Scientist: The target is a putative quinol monooxygenase from Mangrovibacterium: MINVIATFAVLKEQTDCFLELAEELVNETVKEAGCIEYELIRDQDSRSVFIMVEKWESKEHLDSHSNSDHFRRIIPQISKLVEQEITVRVCNKVF

The starting antibody Fv, numbered sequentially along each chain, is: VH: EVKLLESGPGLVQPSQTLSLTCTVSGFSLTSYGVSWVRQPPGKGLEWIAAIWTEDEKEYNSALKSRLSINRDTSKSQVFLKMNSLQTEDTAIYFCTRSGFFTGLDYWGPGTMVTVSS VL: DIQMTQSPPSLSASLGDKVTITCQASQDIFRWLAWYQQKPGKAPRQLIRYFGFPSLGTPSRFSGSGSGRDFSFSISNVASEDIASYYCLQGLGPPTFGAGTKLEIK

The predicted pose of the binder on its target:
Amino acid sequence: MINVIATFAVLKEQTDCFLELAEELVNETVKEAGCIEYELIRDQDSRSVFIMVEKWESKEHLDSHSNSDHFRRIIPQISKLVEQEITVRVCNKVF
Amino acid sequence: EVKLLESGPGLVQPSQTLSLTCTVSGFSLTSYGVSWVRQPPGKGLEWIAAIWTEDEKEYNSALKSRLSINRDTSKSQVFLKMNSLQTEDTAIYFCTRSGFFTGLDYWGPGTMVTVSS
Amino acid sequence: DIQMTQSPPSLSASLGDKVTITCQASQDIFRWLAWYQQKPGKAPRQLIRYFGFPSLGTPSRFSGSGSGRDFSFSISNVASEDIASYYCLQGLGPPTFGAGTKLEIK
């Protein structure tokens, strides 16, 4: 089981566009084999910061996700809307 | 260990169709894509086609009308066809693993294709 | 299609030098740029992945930098085994390589 945290520092004026793309990404991703959790959450204090909280059955499922048609189509569009490089942390559960 | 290996005819005649096979191991074609890249003798690298994990295909726009890429995931094989060969298609043809974040990270040794009468 | 303009087409360096190769994209590619080494008669080897991260096993003397349209690749402390051609590759659109830079050691 693989846990992933992806952080998006979105340009303030681009938040609505980002949310449209992120919703499409979530809707397609939850259909994928091995997707256990895929939820977008928002920082309470930094209102333009969003985090995708993910859980995948295996590394192979995560790799298939990152190389999927919807991911490869949507992520470049999201990349134009962020003020900083998207950060991704791929983690193993400790406890 | 990730490996890719190209196989092809070596010598072909102009106007014929090139058929190349890439056999992969150490990863699944459902997890990573595969690209073909060619290199004419003494020249640079040219990406020509890719096939991705859900069978989506991409082609070099200048070559698209002559290219077809396909795969058999159960055999871990990717196939490239190129129609209407000309002498300018003489090159080493490489297959390489394609990852959205990683790029073209693992390469086969390449196979030489000579188009000559 | 996104064009990559790579400079210089060839370079001559002494052992221990620092050399720099540049690529310019025809449009903003953010950080979707990778660097490859190809020794004579061999397949290319990826040295730098997209976003400037070294590939597994890349010696620390190789580095990539840049974003947007302008990118640099540097080799510090050039060694004889660095004799090769070097290529950039953009991966935002359909992949396109730079024309390559041939490095020679004098």

All structures are models, and the effects on binding are estimates that no experiment has tested.

What does heavy Ser31Val + heavy Thr53Ile do in the first trial?

Colleague: It is predicted to strengthen binding and becomes the parent sequence. The old side chains hydrogen-bond to the target backbone, heavy Ser31 at Glu60 and heavy Thr53 at Asn67. Heavy Val31 instead rests against target Glu60, Asp63 and Ser64, keeping its backbone hydrogen bond to Asn67, while heavy Ile53 covers target Ser64, Asn67 and Ser68. Broader packing seems to outweigh the lost bonds, though neither replacement is tested alone.

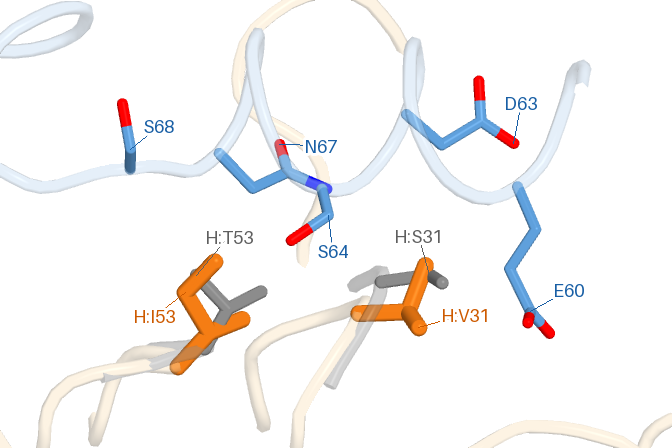
Heavy Ser31Val + heavy Thr53Ile near target Glu60, Ser64 and Asn67, with old side chains gray, new ones orange and target residues blue. These views use one predicted model apiece and draw its polar contacts as dashes; the text counts only contacts that most of the models share.

Scientist: What about heavy Tyr32Phe + light Arg31Ile?

Colleague: That scores below the parent sequence and is dropped. Heavy Phe32 still touches target Asp63 but lacks the hydroxyl that hydrogen-bonds to it. Light Ile31 likewise stays against target Glu85 without arginine's salt bridge. Packing alone apparently serves these acidic residues less well.

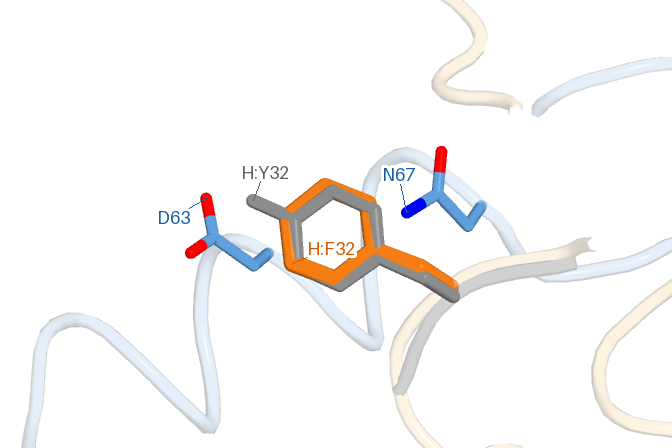
Heavy Tyr32Phe beside target Asp63 and Asn67.

Scientist: How does heavy Val31Lys + heavy Ile53Ser fare?

Colleague: It is a far poorer predicted binder, so the parent sequence stays. The variant cannot be placed reliably, leaving its contacts unknown. A long, charged lysine and a small serine may be poor substitutes for the branched side chains around target Ser64.

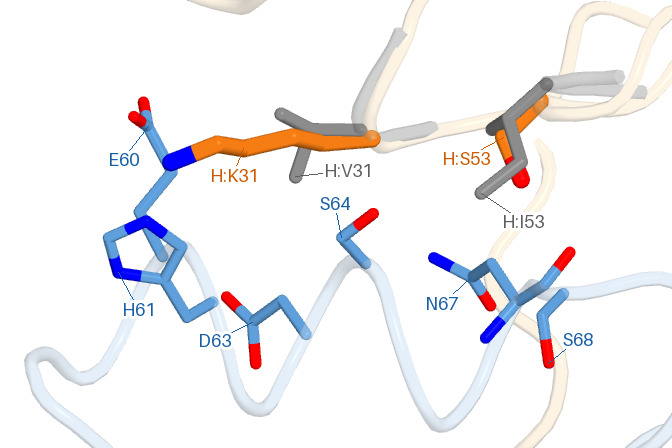
Heavy Val31Lys + heavy Ile53Ser overlaid on the parent pose, near target Glu60, Ser64 and Asn67.

Scientist: And heavy Glu54Lys + heavy Phe101Leu?

Colleague: The pair is computed to be about neutral and is not kept. Heavy Glu54 touches target Ser68 and Asp69 and hydrogen-bonds to the latter's backbone, but sits close to its negative charge. Lysine gives up both the contacts and the repulsion, which may cancel. Heavy Leu101 meets target Ser66 and Phe71 as phenylalanine does. Elsewhere, light Leu92 reaches target Pro76, and heavy Phe100 loses target Ile75.

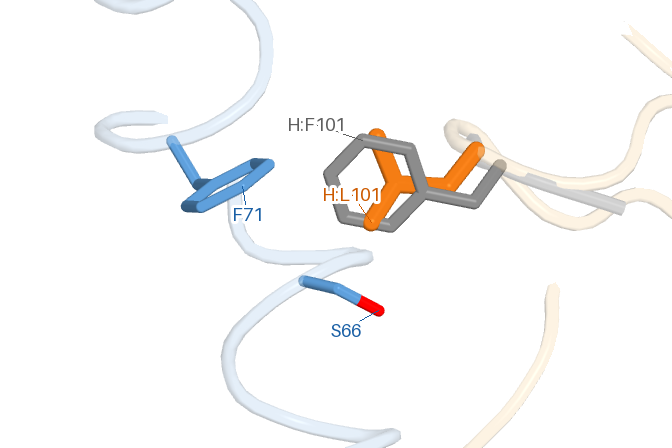
Heavy Phe101Leu with target Ser66 and Phe71.

Scientist: What comes of heavy Ile53Ser + heavy Glu54Asn + light Phe51Ala?

Colleague: It scores far below the parent sequence. Heavy Ser53 only grazes target Asn67, heavy Asn54 loses the hydrogen bond to target Asp69, and light Ala51 gives up a faint contact with target Glu85. Heavy Thr30's hydrogen bond to target Ser64 and heavy Glu58's salt bridge with target Arg72 also disappear. The heavy chain seems to loosen, and new light-chain contacts at target Pro76, Ser79 and Glu85 do not compensate.

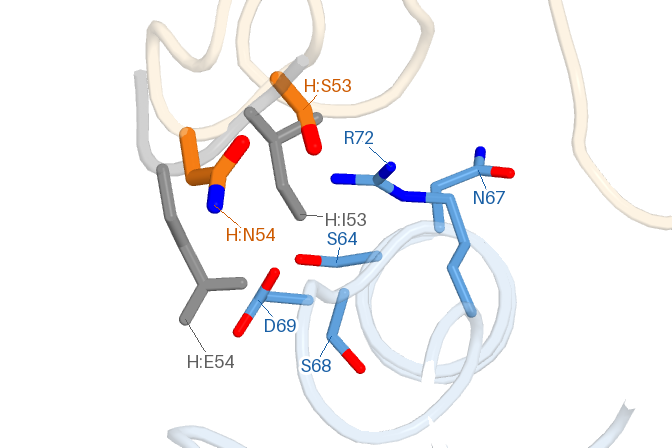
Heavy Ile53Ser + heavy Glu54Asn near target Asn67, Ser68 and Asp69.

Scientist: What happens with heavy Glu54His + light Arg31Leu + light Phe51Trp?

Colleague: This is predicted to be very harmful, and no trustworthy arrangement emerges. Leucine cannot keep light Arg31's salt bridge with target Glu85, and histidine may disturb heavy Glu54's hold on target Asp69. Tryptophan also adds bulk at the edge of the site, but the cause remains uncertain.

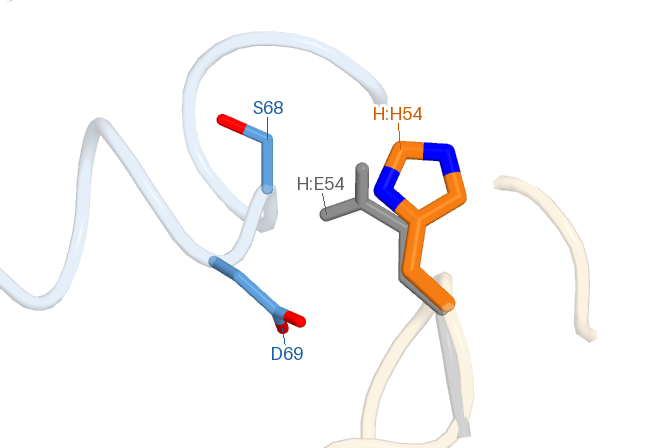
Heavy Glu54His superimposed on the parent pose, beside target Ser68 and Asp69.

Scientist: And heavy Ile53Arg + heavy Glu54Asp + light Arg31Ile?

Colleague: Binding is predicted to weaken greatly, again without a dependable structure. Arginine may fit poorly where heavy Ile53 lies against the target, aspartate shortens the reach of heavy position 54, and light Ile31 has no charge to pair with target Glu85. The parent sequence stands.

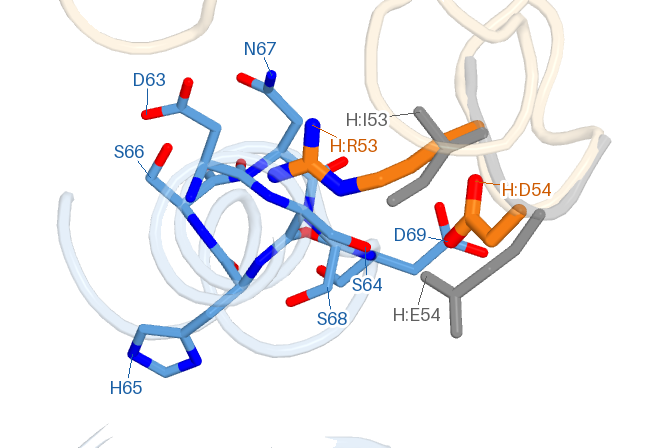
Heavy Ile53Arg + heavy Glu54Asp overlaid on the parent pose, along target Asp63 through Asp69.

Scientist: How about heavy Phe101Leu + light Trp32Phe + light Leu92Tyr?

Colleague: This is a better predicted binder and becomes the parent sequence. Light Leu92 has no lasting target contact, whereas tyrosine lies against target Pro76 and hydrogen-bonds to its backbone. Light Phe32 brushes target Ser79, which tryptophan does not steadily touch, and light Phe30 now packs there. Heavy Leu101 retains target Ser66 and Phe71. The tyrosine's ring and hydroxyl offer a plausible explanation, but this trial does not isolate them.

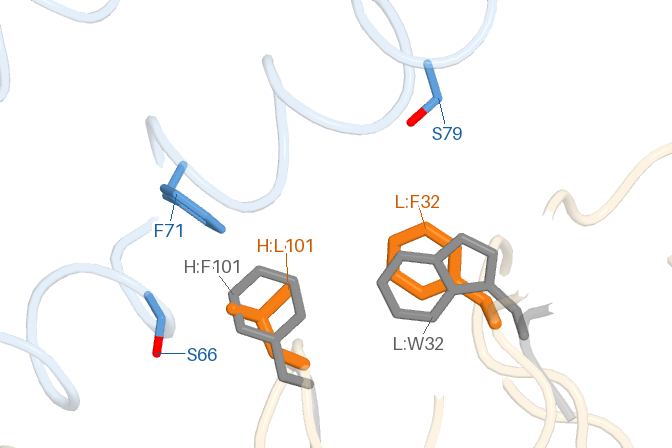
Heavy Phe101Leu + light Trp32Phe with target Ser66, Phe71 and Ser79.

Scientist: What does heavy Val31Ala + light Phe30Met + light Arg31Ile do?

Colleague: It is computed to be unfavorable and is set aside. Heavy Ala31 keeps the backbone hydrogen bond to target Asn67 but loses valine's packing, and light Ile31 forfeits the salt bridge with target Glu85. Light Met30 touches target Pro76 and Ser79 in place of Ser79 and Lys80, while light Tyr92 leaves target Pro76 to hydrogen-bond with Lys80. Any of these changes could contribute.

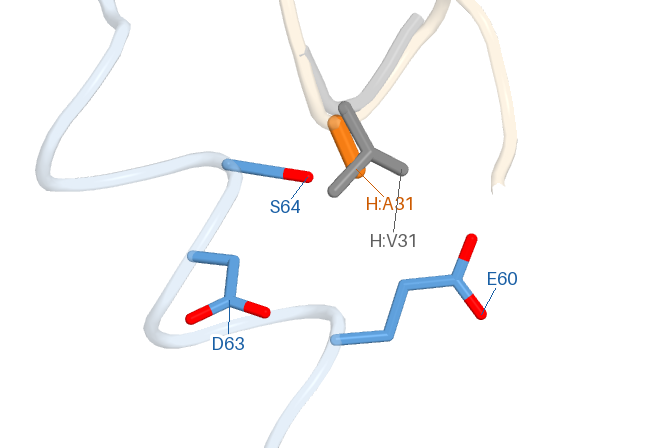
Heavy Val31Ala beside target Glu60, Asp63 and Ser64.

Scientist: Where does heavy Ile53Thr + heavy Glu54Lys + heavy Glu56Lys land?

Colleague: It scores below the parent sequence. Lysines might seem suited to target Asp69, yet heavy Lys54 makes no stable contact, and heavy Lys56 still touches that aspartate but loses glutamate's salt bridge with target Arg72. Heavy Thr53 only skims the surface isoleucine covers, and heavy Thr30 loses its hydrogen bond to target Ser64. Any relief of repulsion appears too small to repay this.

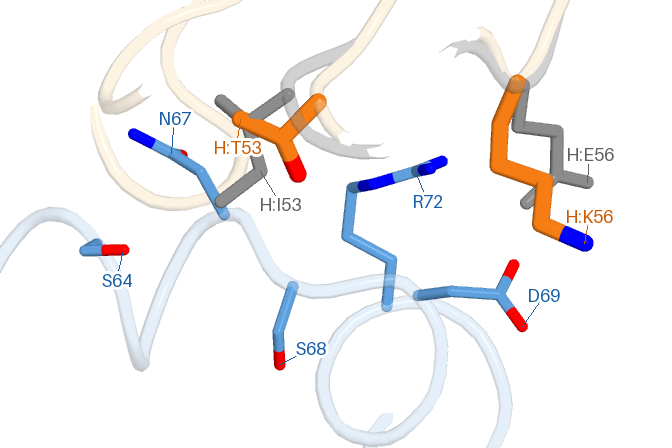
Heavy Ile53Thr + heavy Glu56Lys near target Asn67, Asp69 and Arg72.

Scientist: And heavy Gly99Ser + light Phe30Asn + light Tyr92Arg?

Colleague: The result is a much poorer predicted binder. Heavy Ser99, like glycine, hardly meets target Asn67, but light Asn30 loses the packing against target Ser79 and Lys80, and light Arg92 lets go of target Pro76. The antibody shifts, parting heavy Glu58 from target Arg72 and heavy Leu101 from target Phe71. The light-chain rings may therefore help hold its orientation.

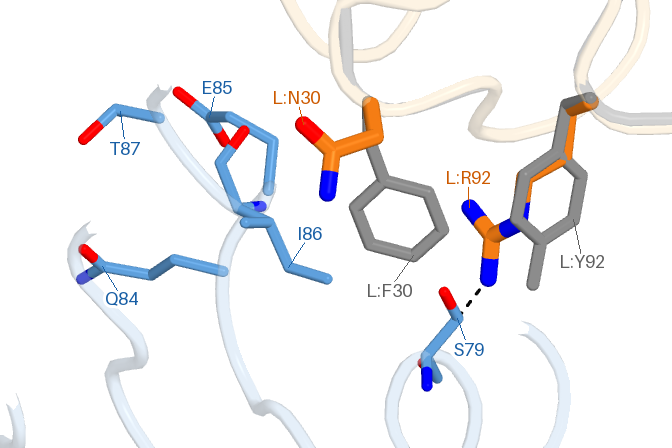
Light Phe30Asn + light Tyr92Arg near target Ser79 and Glu85, with the parent antibody overlaid on the new pose.

Scientist: What is the effect of heavy Val31Arg + heavy Phe100Asp?

Colleague: It is computed to be highly unfavorable, and its placement is unresolved. In the parent sequence, heavy Phe100 nestles among target Phe71, Arg72, Ile75 and Pro76. Burying aspartate in that largely nonpolar patch is probably costly, although arginine may also disrupt the fit of heavy position 31.

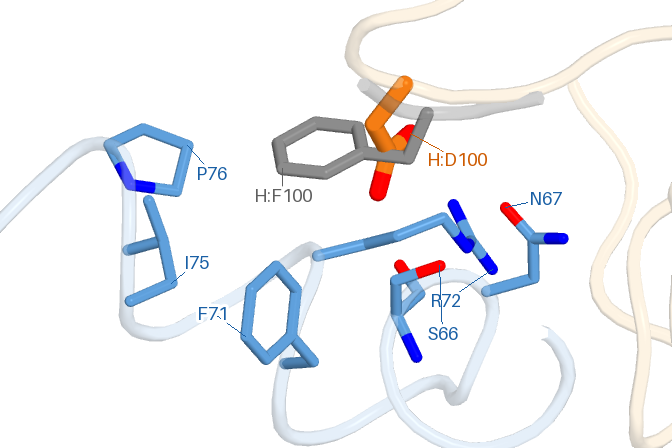
Heavy Phe100Asp superimposed on the parent pose, among target Phe71, Arg72, Ile75 and Pro76.

Scientist: What about heavy Glu56Asp + heavy Glu58Asp?

Colleague: These replacements are predicted to be harmless but bring no clear gain, so the parent sequence stays. Heavy Asp56 keeps the salt bridge with target Arg72 and remains near the like charge of target Asp69, while heavy Asp58 scarcely reaches the arginine. The surviving bridge may be enough.

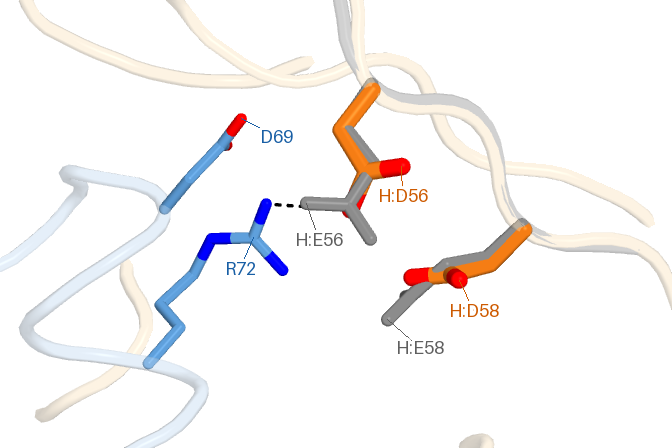
Heavy Glu56Asp + heavy Glu58Asp with target Asp69 and Arg72.

Scientist: How does heavy Glu58Arg + heavy Phe100Leu + light Phe30Tyr compare?

Colleague: It is predicted to weaken binding sharply. Heavy Arg58 puts a positive charge beside target Arg72 in place of a salt bridge. Heavy Leu100 keeps target Asn67, Phe71 and Arg72 but misses Ile75 and Pro76, and heavy Glu54 slips off target Ser68. Light Tyr30 preserves phenylalanine's contacts, so the heavy-chain replacements are the likelier causes.

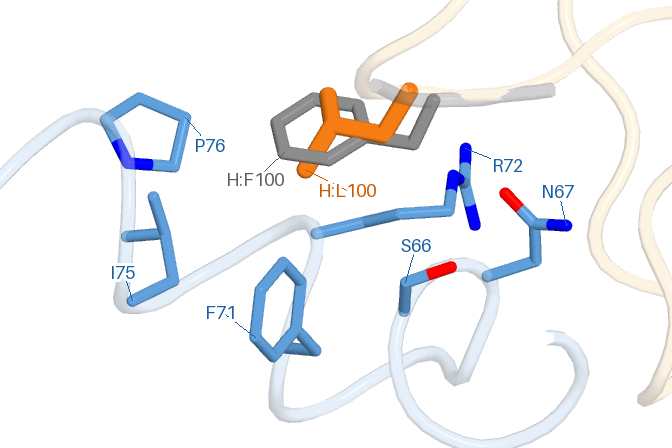
Heavy Phe100Leu among target Phe71, Arg72, Ile75 and Pro76.

Scientist: And heavy Glu58Arg + light Tyr92Pro?

Colleague: That pair is predicted to be harmful. Heavy Arg58 again faces the like charge of target Arg72, and light Pro92 loses tyrosine's packing and hydrogen bond at target Pro76. Both changes plausibly matter, but their shares cannot be separated.

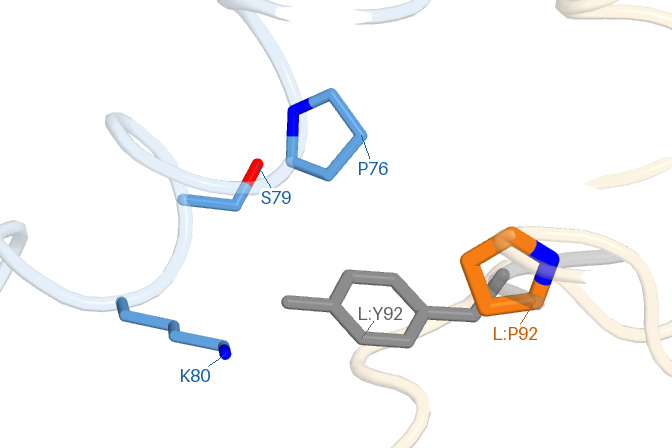
Light Tyr92Pro near target Pro76, Ser79 and Lys80.

Scientist: Which design is best overall?

Colleague: The one carrying heavy Ser31Val + heavy Thr53Ile + heavy Phe101Leu + light Trp32Phe + light Leu92Tyr, a far better predicted binder than the start: VH: EVKLLESGPGLVQPSQTLSLTCTVSGFSLTVYGVSWVRQPPGKGLEWIAAIWIEDEKEYNSALKSRLSINRDTSKSQVFLKMNSLQTEDTAIYFCTRSGFLTGLDYWGPGTMVTVSS VL: DIQMTQSPPSLSASLGDKVTITCQASQDIFRFLAWYQQKPGKAPRQLIRYFGFPSLGTPSRFSGSGSGRDFSFSISNVASEDIASYYCLQGYGPPTFGAGTKLEIK

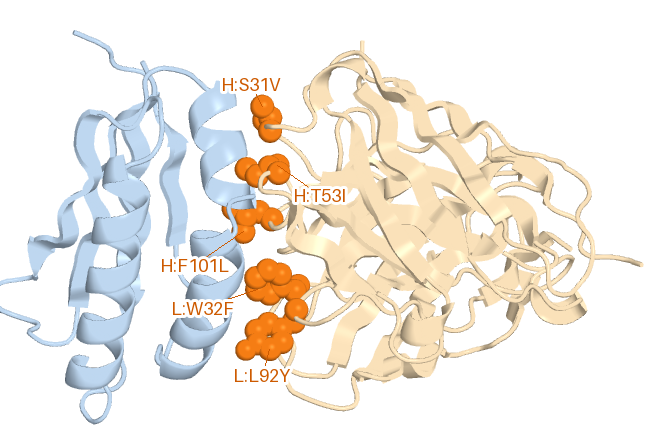
The final complex, with the target pale blue, the antibody pale orange and side chains that differ from the start as orange spheres.

Scientist: So what does this target want from a binder?

Colleague: The predictions favor branched nonpolar side chains at heavy 31 and 53, around target Ser64. They favor aromatic rings at heavy 100, over target Phe71, Ile75 and Pro76, and at light 30, beside target Ser79 and Lys80, with tyrosine at light 92 reaching target Pro76. Heavy 101 appears to accept leucine or phenylalanine. Heavy Thr30 and Trp52 also contact the target but are never varied.

The favored polar partners are heavy Tyr32 for target Asp63, light Arg31 for target Glu85, and acidic heavy 56 and 58 for target Arg72. Lysine at heavy 54 shows no benefit, despite target Asp69 nearby. The predictions argue against shrinking or charging the main packing residues, removing those polar partners, or placing positive charge beside target Arg72. Since every trial combines replacements, each single-position preference remains an inference.